# Side-chain swaps in a nanobody against a DUF2922 protein

The target is a DUF2922 domain-containing protein from Schleiferilactobacillus, possibly just one domain of it. The site combines a face of beta strands with nearby loops and the C-terminal tail.

Target sequence: MMKKKTIKKLLKQQNQRTEYFYIQFSDGRTLEVPVQVSSSNTAAHDDLVDRIAHKTGTMTGQNGQVFDFKKIIHYDVEDTRRAGFGQ

Starting nanobody: QVQLAESGGGLVQAGGSLRLSCAASGRTSSLKIMGWFRQAPGKERDFVAGIFWGRGKTYYADSVKGRFTITRDNYKNTLYLQMDSLKPEDTAVYYCKGAARDSSSRQFYDVWGQGTLVTVSS

Here is the predicted structure of the unmutated complex.
Amino acid sequence: MMKKKTIKKLLKQQNQRTEYFYIQFSDGRTLEVPVQVSSSNTAAHDDLVDRIAHKTGTMTGQNGQVFDFKKIIHYDVEDTRRAGFGQ
Amino acid sequence: QVQLAESGGGLVQAGGSLRLSCAASGRTSSLKIMGWFRQAPGKERDFVAGIFWGRGKTYYADSVKGRFTITRDNYKNTLYLQMDSLKPEDTAVYYCKGAARDSSSRQFYDVWGQGTLVTVSS
């Protein structure tokens, strides 16, 4: 951390994190959605939670696949820096 | 890449129990979600049970809650489905399913096992 103004900016950046939504659909497809959050801004998280709760609209995956939120089975939110299967 | 192989299917009487296994091999550290789907003759593939690997959160279709239990063994890289109080309606091909991150494309991709047949007779 550095000068007063730069230290302030870096402290805000240290509070920033990526949450990953893992959304499973009835056809068996899974969508990973990275969402940026901080102590001062949870708008992207809150918007996605609202869309999942209301099954609103669609989302396009990174390869152009379309996911219909009406077909959601379940979801979870986590930091993917944690270990995967078998690790 | 990740490969999945199911085993443990067979013929069982109604009210009986059966345990399915799904062995994962290859780049198993890339798996984030695993679960079971099933397909009955003439029907579409249906969700049965799933587990989010990070927190170990499990979730089930309403039709199997209280009768089926999904578990994992991180040491063996194996997913299990314990099926108790089986009914003829549970007859289906059961598929192990995973979702993993491709390090090249950085996207999740879905992977399926070959399926294992469970027949529940009355």
């Amino acid at each position: 951390m550095m000068k007063k103004k730069t230290i302030k900016k870096l402290l805000k950046q240290q509070n920033q994190r990526t949450e990953y939504f893992y959304i499973q659909f009835s056809d068996g497809r899974t969508l990973e959605v990275p969402v940026q959050v901080s102590s001062s801004n949870t708008a992207a998280h809150d918007d996605l939670v609202d869309r999942i709760a209301h099954k609103t609209g669609t989302m396009t995956g990174q390869n152009g696949q379309v996911f219909d939120f009406k077909k959601i089975i379940h979801y979870d939110v986590e930091d993917t820096r944690r270990a995967g299967f078998g690790q | 890449q990740v490969q999945l192989a199911e085993s443990g299917g067979g013929l069982v009487q109604a009210g009986g129990s059966l345990r399915l296994s799904c062995a994962a091999s290859g780049r198993t550290s890339s798996l984030k979600i695993m679960g079971w789907f099933r397909q009955a003759p003439g029907k579409e593939r249906d969700f049965v049970a799933g587990i989010f690997w990070g927190r170990g959160k499990t979730y089930y279709a309403d039709s199997v809650k209280g009768r089926f239990t999904i578990t994992r063994d991180n040491y063996k890289n194996t997913l299990y489905l314990q099926m108790d109080s089986l009914k003829p309606e549970d007859t289906a091909v059961y598929y192990c399913k995973g979702a993993a991150r491709d390090s090249s494309s950085r996207q999740f991709y879905d992977v399926w096992g070959q399926g294992t047949l469970v027949t529940v007779s009355s």

Numbering runs sequentially along each chain, with no antibody scheme. Nothing here is measured in a lab: structures and outcomes are all computed. Each trial makes swaps in the current lead, the best nanobody so far, and is compared with it.

## Trp53 to Ile, Tyr59 to Gln, Phe108 to Ala

Is this variant a tighter or a looser binder? Much looser, by prediction.

In the starting design, Trp53 (CDR2) rests on target Gly84 and Phe85, Tyr59 (CDR2) hydrogen-bonds to target Gln24, and Phe108 (CDR3) covers target Tyr22, Thr30 and Glu32. The variant cannot be placed reliably. Losing so much aromatic surface may explain this, though no single swap can be blamed.

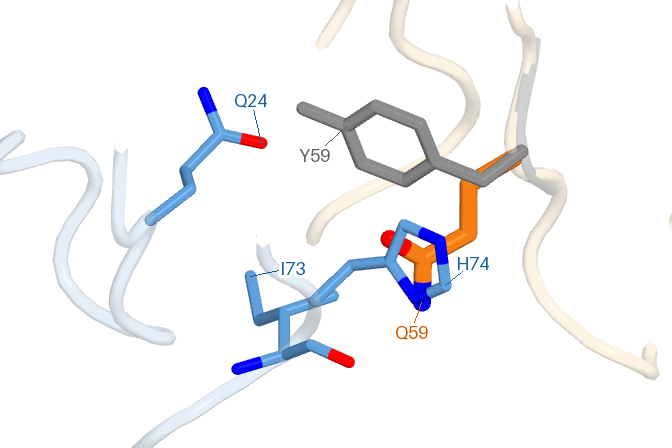
Tyr59 to Gln, overlaid on the earlier pose, with the old side chain gray, the new one orange, and target Gln24, Ile73 and His74 blue. Throughout, dashed lines are the polar contacts of just the one model drawn; only those that persist from model to model count as bonds in the text.

## Tyr59 to Phe, Gln107 to Asn, Asp110 to Tyr

Better, worse or a tie? Far worse, the prediction says.

Tyr59 loses the hydroxyl available to target Gln24. In CDR3, Gln107, which hydrogen-bonds to target Gln62 and Asn63, is shortened, and a bulky ring replaces Asp110, which hydrogen-bonds to target Thr30. No dependable pose emerges, perhaps because these polar links are disturbed together.

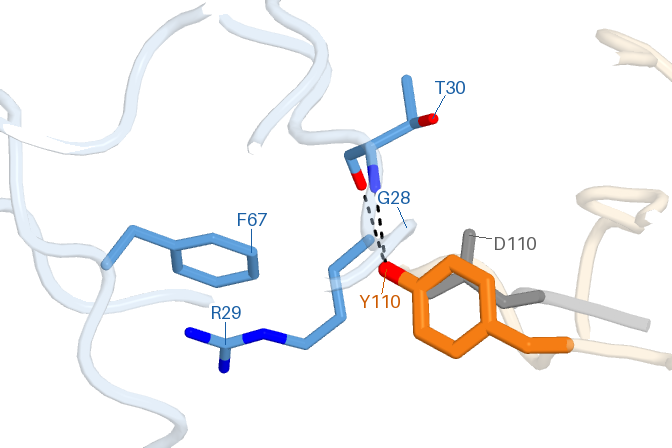
Asp110 to Tyr near target Gly28, Arg29 and Thr30.

## Leu31 to Tyr, Phe108 to Leu, Asp110 to Ser

Is binding better after these swaps? No, it is predicted to be much worse.

Leu31 (CDR1) lies against target Phe85, while Phe108 and Asp110 both meet target Thr30. Serine gives up the negative charge beside target Arg29, a possible cost, but the variant's placement is too uncertain to separate the effects.

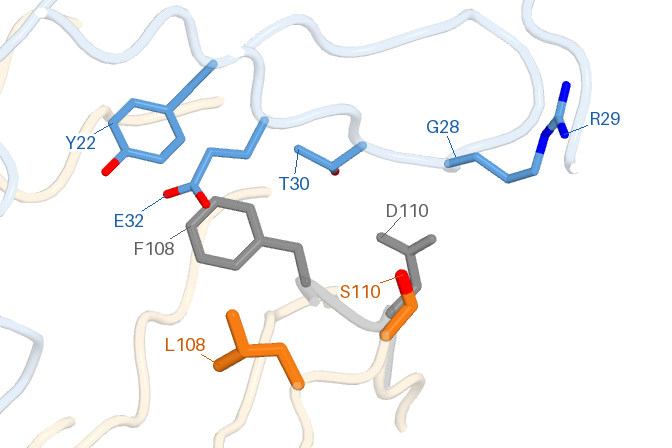
Phe108 to Leu and Asp110 to Ser, overlaid on the earlier pose near target Tyr22, Arg29, Thr30 and Glu32.

## Phe108 to Asn

What does this do to binding strength? Predicted strength drops sharply.

This swap alone leaves the complex without a reliable arrangement. A small polar amide is probably a poor substitute for a nonpolar ring against target Tyr22 and Thr30.

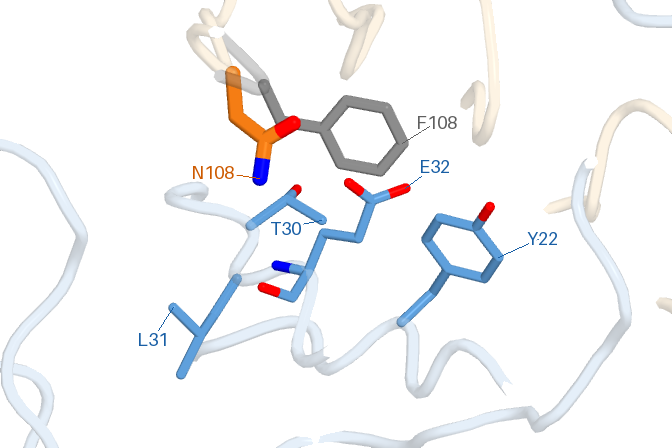
Phe108 to Asn, overlaid on the earlier pose near target Tyr22, Thr30 and Glu32.

## Phe108 to Ile

Is this bad news for binding? No, good news: predicted binding rises.

Ile108 keeps the contacts with target Tyr22, Thr30 and Glu32, so a ring is unnecessary here. Elsewhere, binder Lys57 gains a hydrogen bond to the backbone of target Tyr75 and binder Lys97 gains one to target Gln24, while binder Ile33 leaves target Tyr22. A compact, branched hydrocarbon may let the surfaces settle together better. This variant becomes the current lead.

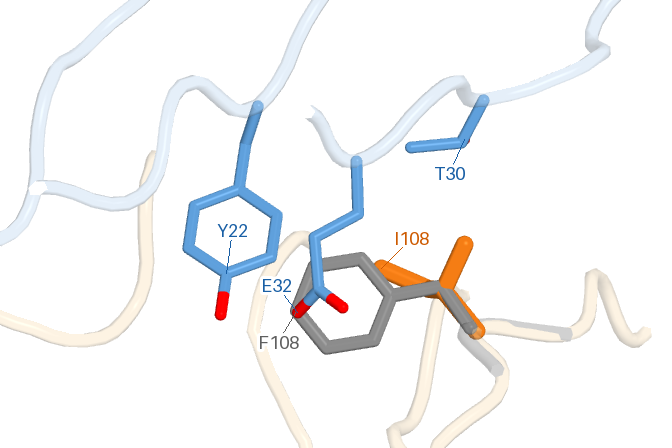
Phe108 to Ile beside target Tyr22, Thr30 and Glu32.

## Gln107 to Leu

Is there any binding benefit? The prediction shows neither benefit nor harm.

In the current lead, Gln107 simply leans on target Gln62, and leucine does the same, so the amide seems dispensable. Binder Arg101 adds a hydrogen bond to target Tyr22 without a clear payoff. The swap is not kept.

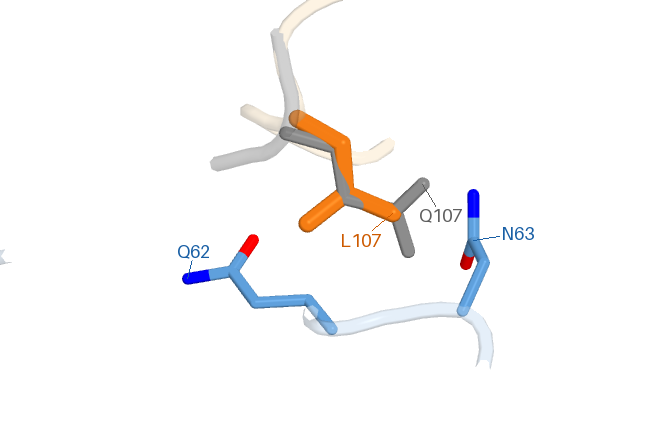
Gln107 to Leu beside target Gln62 and Asn63.

## Arg55 to Asn

Does this tighten or loosen binding? Neither; predicted affinity roughly matches the current lead's.

Arg55 (CDR2) forms a salt bridge with target Asp76 and a hydrogen bond to the backbone of target Val77. Asn55 hydrogen-bonds to Asp76 instead, which apparently suffices. The recently gained bonds from binder Lys57 and Lys97 also vanish, casting doubt on their importance. Arg55 stays.

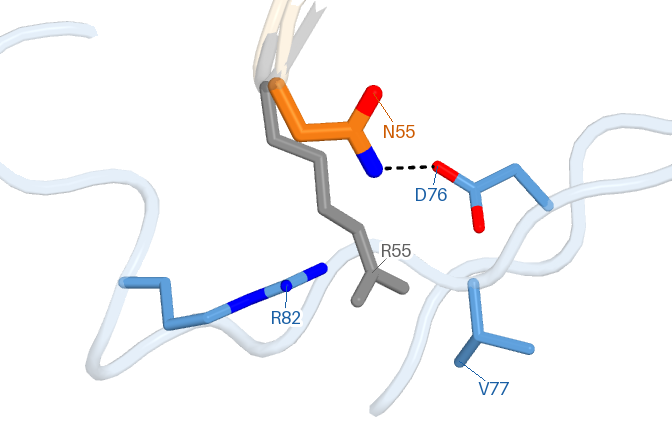
Arg55 to Asn near target Asp76, Val77 and Arg82.

## Lys32 to Arg, Arg101 to Lys, Ile108 to Leu

Would you tag this better, worse or a tie? Worse, by a wide predicted margin.

Lys32 (CDR1) has a salt bridge with target Glu78 that Arg32 lacks, though arginine reaches target Phe85. Lys101 (CDR3) preserves the salt bridge with target Glu32, and Leu108 touches the same residues as isoleucine. The missing Glu78 pairing is one suspect, but these conservative swaps are not tested separately.

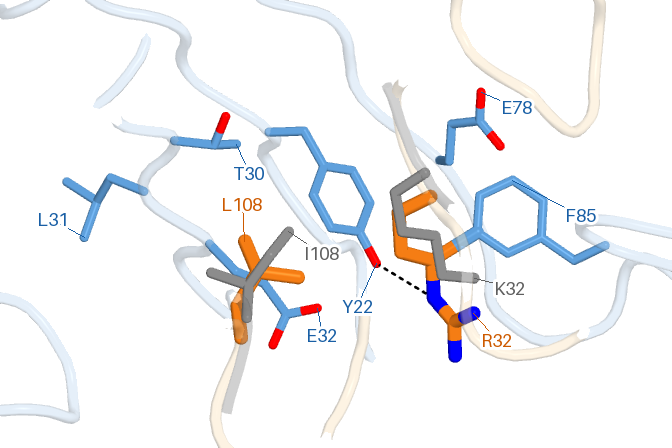
Ile108 to Leu and Lys32 to Arg with target Tyr22, Thr30, Glu32, Glu78 and Phe85.

## Ala99 to Val

Does binding improve, or not? It does not; a large loss is predicted.

Ala99 (CDR3) sits against target Thr30. With valine, no trustworthy pose is found, suggesting too little room for a branched side chain.

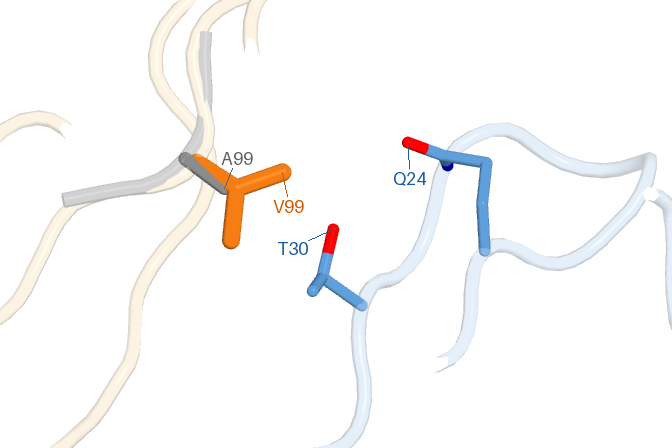
Ala99 to Val, overlaid on the earlier pose near target Gln24 and Thr30.

## Phe52 to Ile, Tyr59 to His, Ser105 to Asn

How does binding strength respond? It is predicted to increase.

The pose shifts. Phe52 (CDR2) covers target Tyr22 and His74 through Asp76, whereas Ile52 meets Tyr22, Asp76 and Glu78. His59 gives up target Gln24 and Ile73, keeps His74 and hydrogen-bonds to Asp76. Position 105 (CDR3) has no lasting target contact in either form.

Binder Ser29 and Leu31 gain backbone hydrogen bonds with target Gly84, while binder Arg55 loses its salt bridge. The smaller CDR2 side chains may allow a better hold on the tail, though this trial cannot apportion credit. All three swaps enter the current lead.

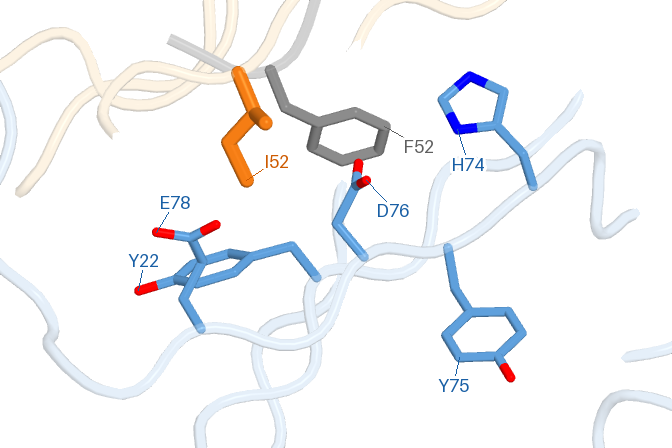
Phe52 to Ile with target Tyr22, His74, Tyr75, Asp76 and Glu78.

## Thr28 to Tyr, Leu31 to Phe, Asp110 to Ile

Do these swaps spell trouble? Yes, predicted binding suffers badly.

In CDR1, Thr28 and Leu31 bond through their backbones to target Phe85 and Gly84, respectively. Larger rings might disturb that pairing, and Ile110 has no polar side chain to offer target Thr30. With no reliable pose, both explanations remain guesses.

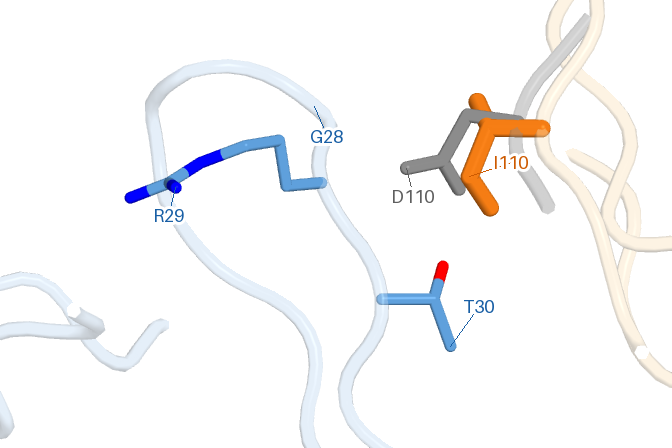
Asp110 to Ile, overlaid on the earlier pose near target Gly28, Arg29 and Thr30.

## Trp53 to Tyr, Gly54 to Ala, Arg106 to Lys

Is anything gained in binding? No, together they are a large predicted liability.

Trp53 lies along target Arg82 through Gly84 and hydrogen-bonds to the Gly84 backbone. Tyr53 slides toward target Phe85 without that bond. Ala54 (CDR2) adds packing on target Glu78 and Arg82, and Lys106 (CDR3) bonds through its backbone to target Gln62, where both old residues only graze the target.

However, binder Leu31 loses its Gly84 bond and binder Lys32 its Glu78 salt bridge. These losses plausibly outweigh the additions.

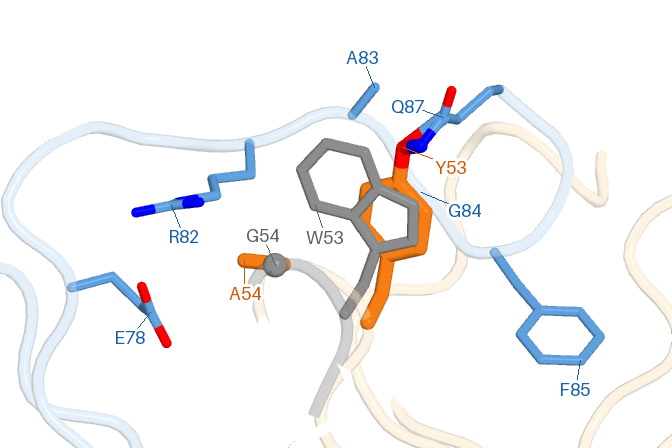
Trp53 to Tyr and Gly54 to Ala near target Glu78 and Arg82 through Phe85.

## Ile108 to Asn

Is the result tighter or looser? Far looser, as computed.

Ile108 now packs only against target Tyr22, yet asparagine again leaves the placement uncertain. Even this reduced contact seems to need a nonpolar side chain.

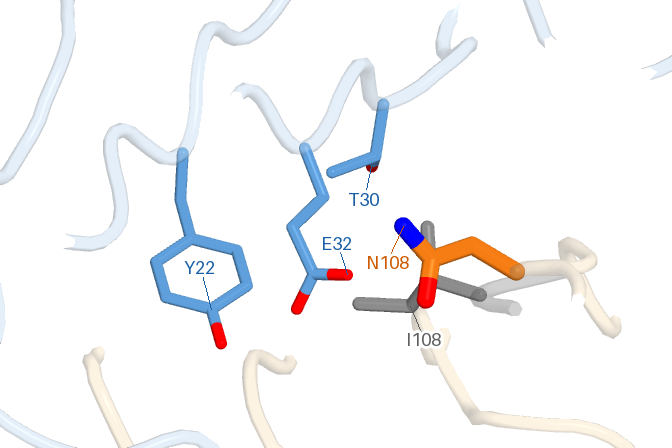
Ile108 to Asn, overlaid on the earlier pose near target Tyr22, Thr30 and Glu32.

## His59 to Tyr

Does this reversion rate as better, worse or a tie? Much worse, by prediction.

Tyr59 still touches target His74 but loses histidine's hydrogen bond to target Asp76. Binder Arg55 regains its Asp76 salt bridge, while binder Leu31 and Lys32 lose hydrogen bonds to the tail. This isolates histidine's value in the current lead, probably because its smaller ring suits the shifted pose.

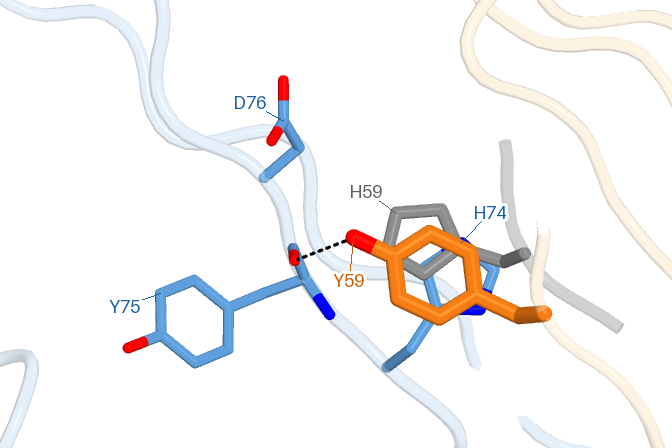
His59 to Tyr beside target His74, Tyr75 and Asp76.

## Gln107 to Leu, with Ile52, His59 and Asn105 present

Is binding better this time? No, it is predicted to be essentially unchanged.

Either side chain rests on target Gln62, again suggesting a tolerant position. Gln107 stays.

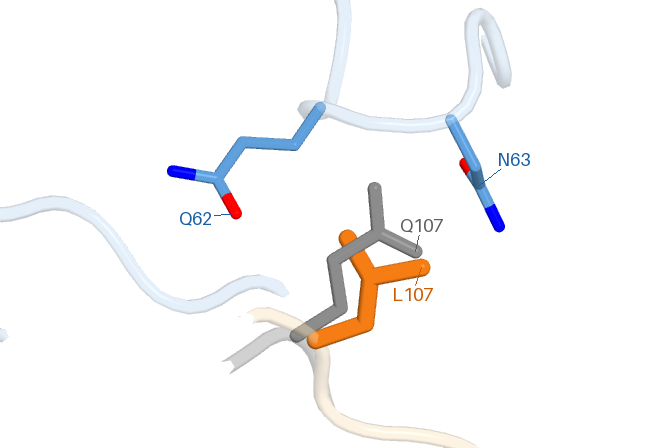
Gln107 to Leu next to target Gln62 and Asn63.

## Thr28 to Tyr, Ile33 to Phe, Asp110 to Glu

What is the impact on binding strength? A steep decrease is predicted.

The nanobody adopts a different pose. Tyr28 lacks the backbone bond to target Phe85, and Phe33 (CDR1) trades target Tyr22 for His74 while keeping Gln24. Glu110 still hydrogen-bonds to target Thr30, but leaves Arg29 and forms a salt bridge with Arg82. That new pairing apparently cannot offset the rearrangement.

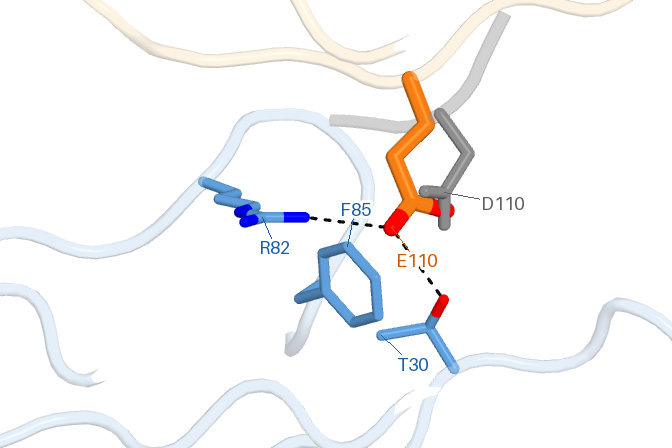
Asp110 to Glu, with the old binder overlaid on the new pose near target Thr30, Arg82 and Phe85.

## Trp53 to Val, Arg55 to Asn, His59 to Gln

Is this bad news? Yes, binding is expected to suffer greatly.

No convincing pose remains. Valine cannot match tryptophan's coverage of the target's tail, and glutamine may not reproduce histidine's fit at target Asp76. Arg55 only brushes target Glu78, making it a less likely cause.

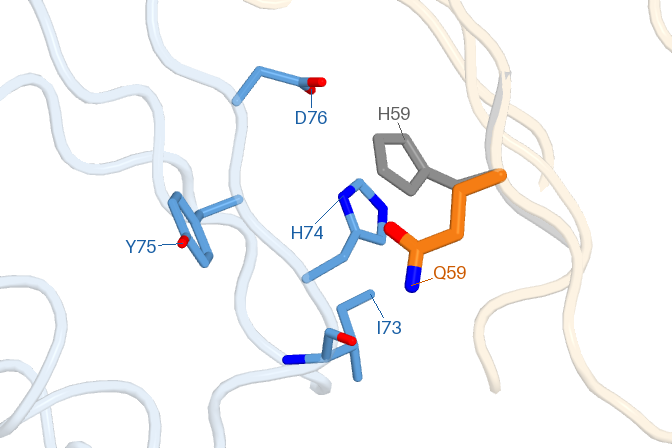
His59 to Gln, overlaid on the earlier pose near target Ile73 through Asp76.

## What this target wants

The best design carries Phe52 to Ile, Tyr59 to His, Ser105 to Asn and Phe108 to Ile. Its interface is confidently modelled, and its predicted binding is far better than the start's.

Final nanobody: QVQLAESGGGLVQAGGSLRLSCAASGRTSSLKIMGWFRQAPGKERDFVAGIIWGRGKTHYADSVKGRFTITRDNYKNTLYLQMDSLKPEDTAVYYCKGAARDSSNRQIYDVWGQGTLVTVSS

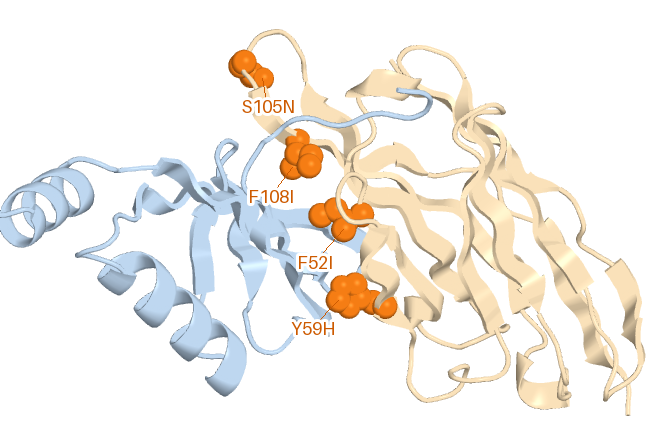
The final complex, with the target pale blue, the binder pale orange and the changed side chains as orange spheres.

On the strands, the predictions favor nonpolar Ile108 against target Tyr22, small Ala99 against target Thr30, and His59 hydrogen-bonding to target Asp76. Single swaps support each choice. Binder position 107 tolerates leucine, and position 55 accepts asparagine in the earlier pose.

Other preferences rest on combined swaps and are less certain. They include compact Ile52 on the strands, short, acidic Asp110 at target Arg29 and Thr30, and positive Lys32 at target Glu78. Along the tail, the favored design pairs the CDR1 backbone with target Gly84 and Phe85 and supplies Trp53's broad ring.

The predictions argue against asparagine at binder position 108, valine at 99, restoring tyrosine at 59, and gaining new contacts at the cost of the hold on the tail.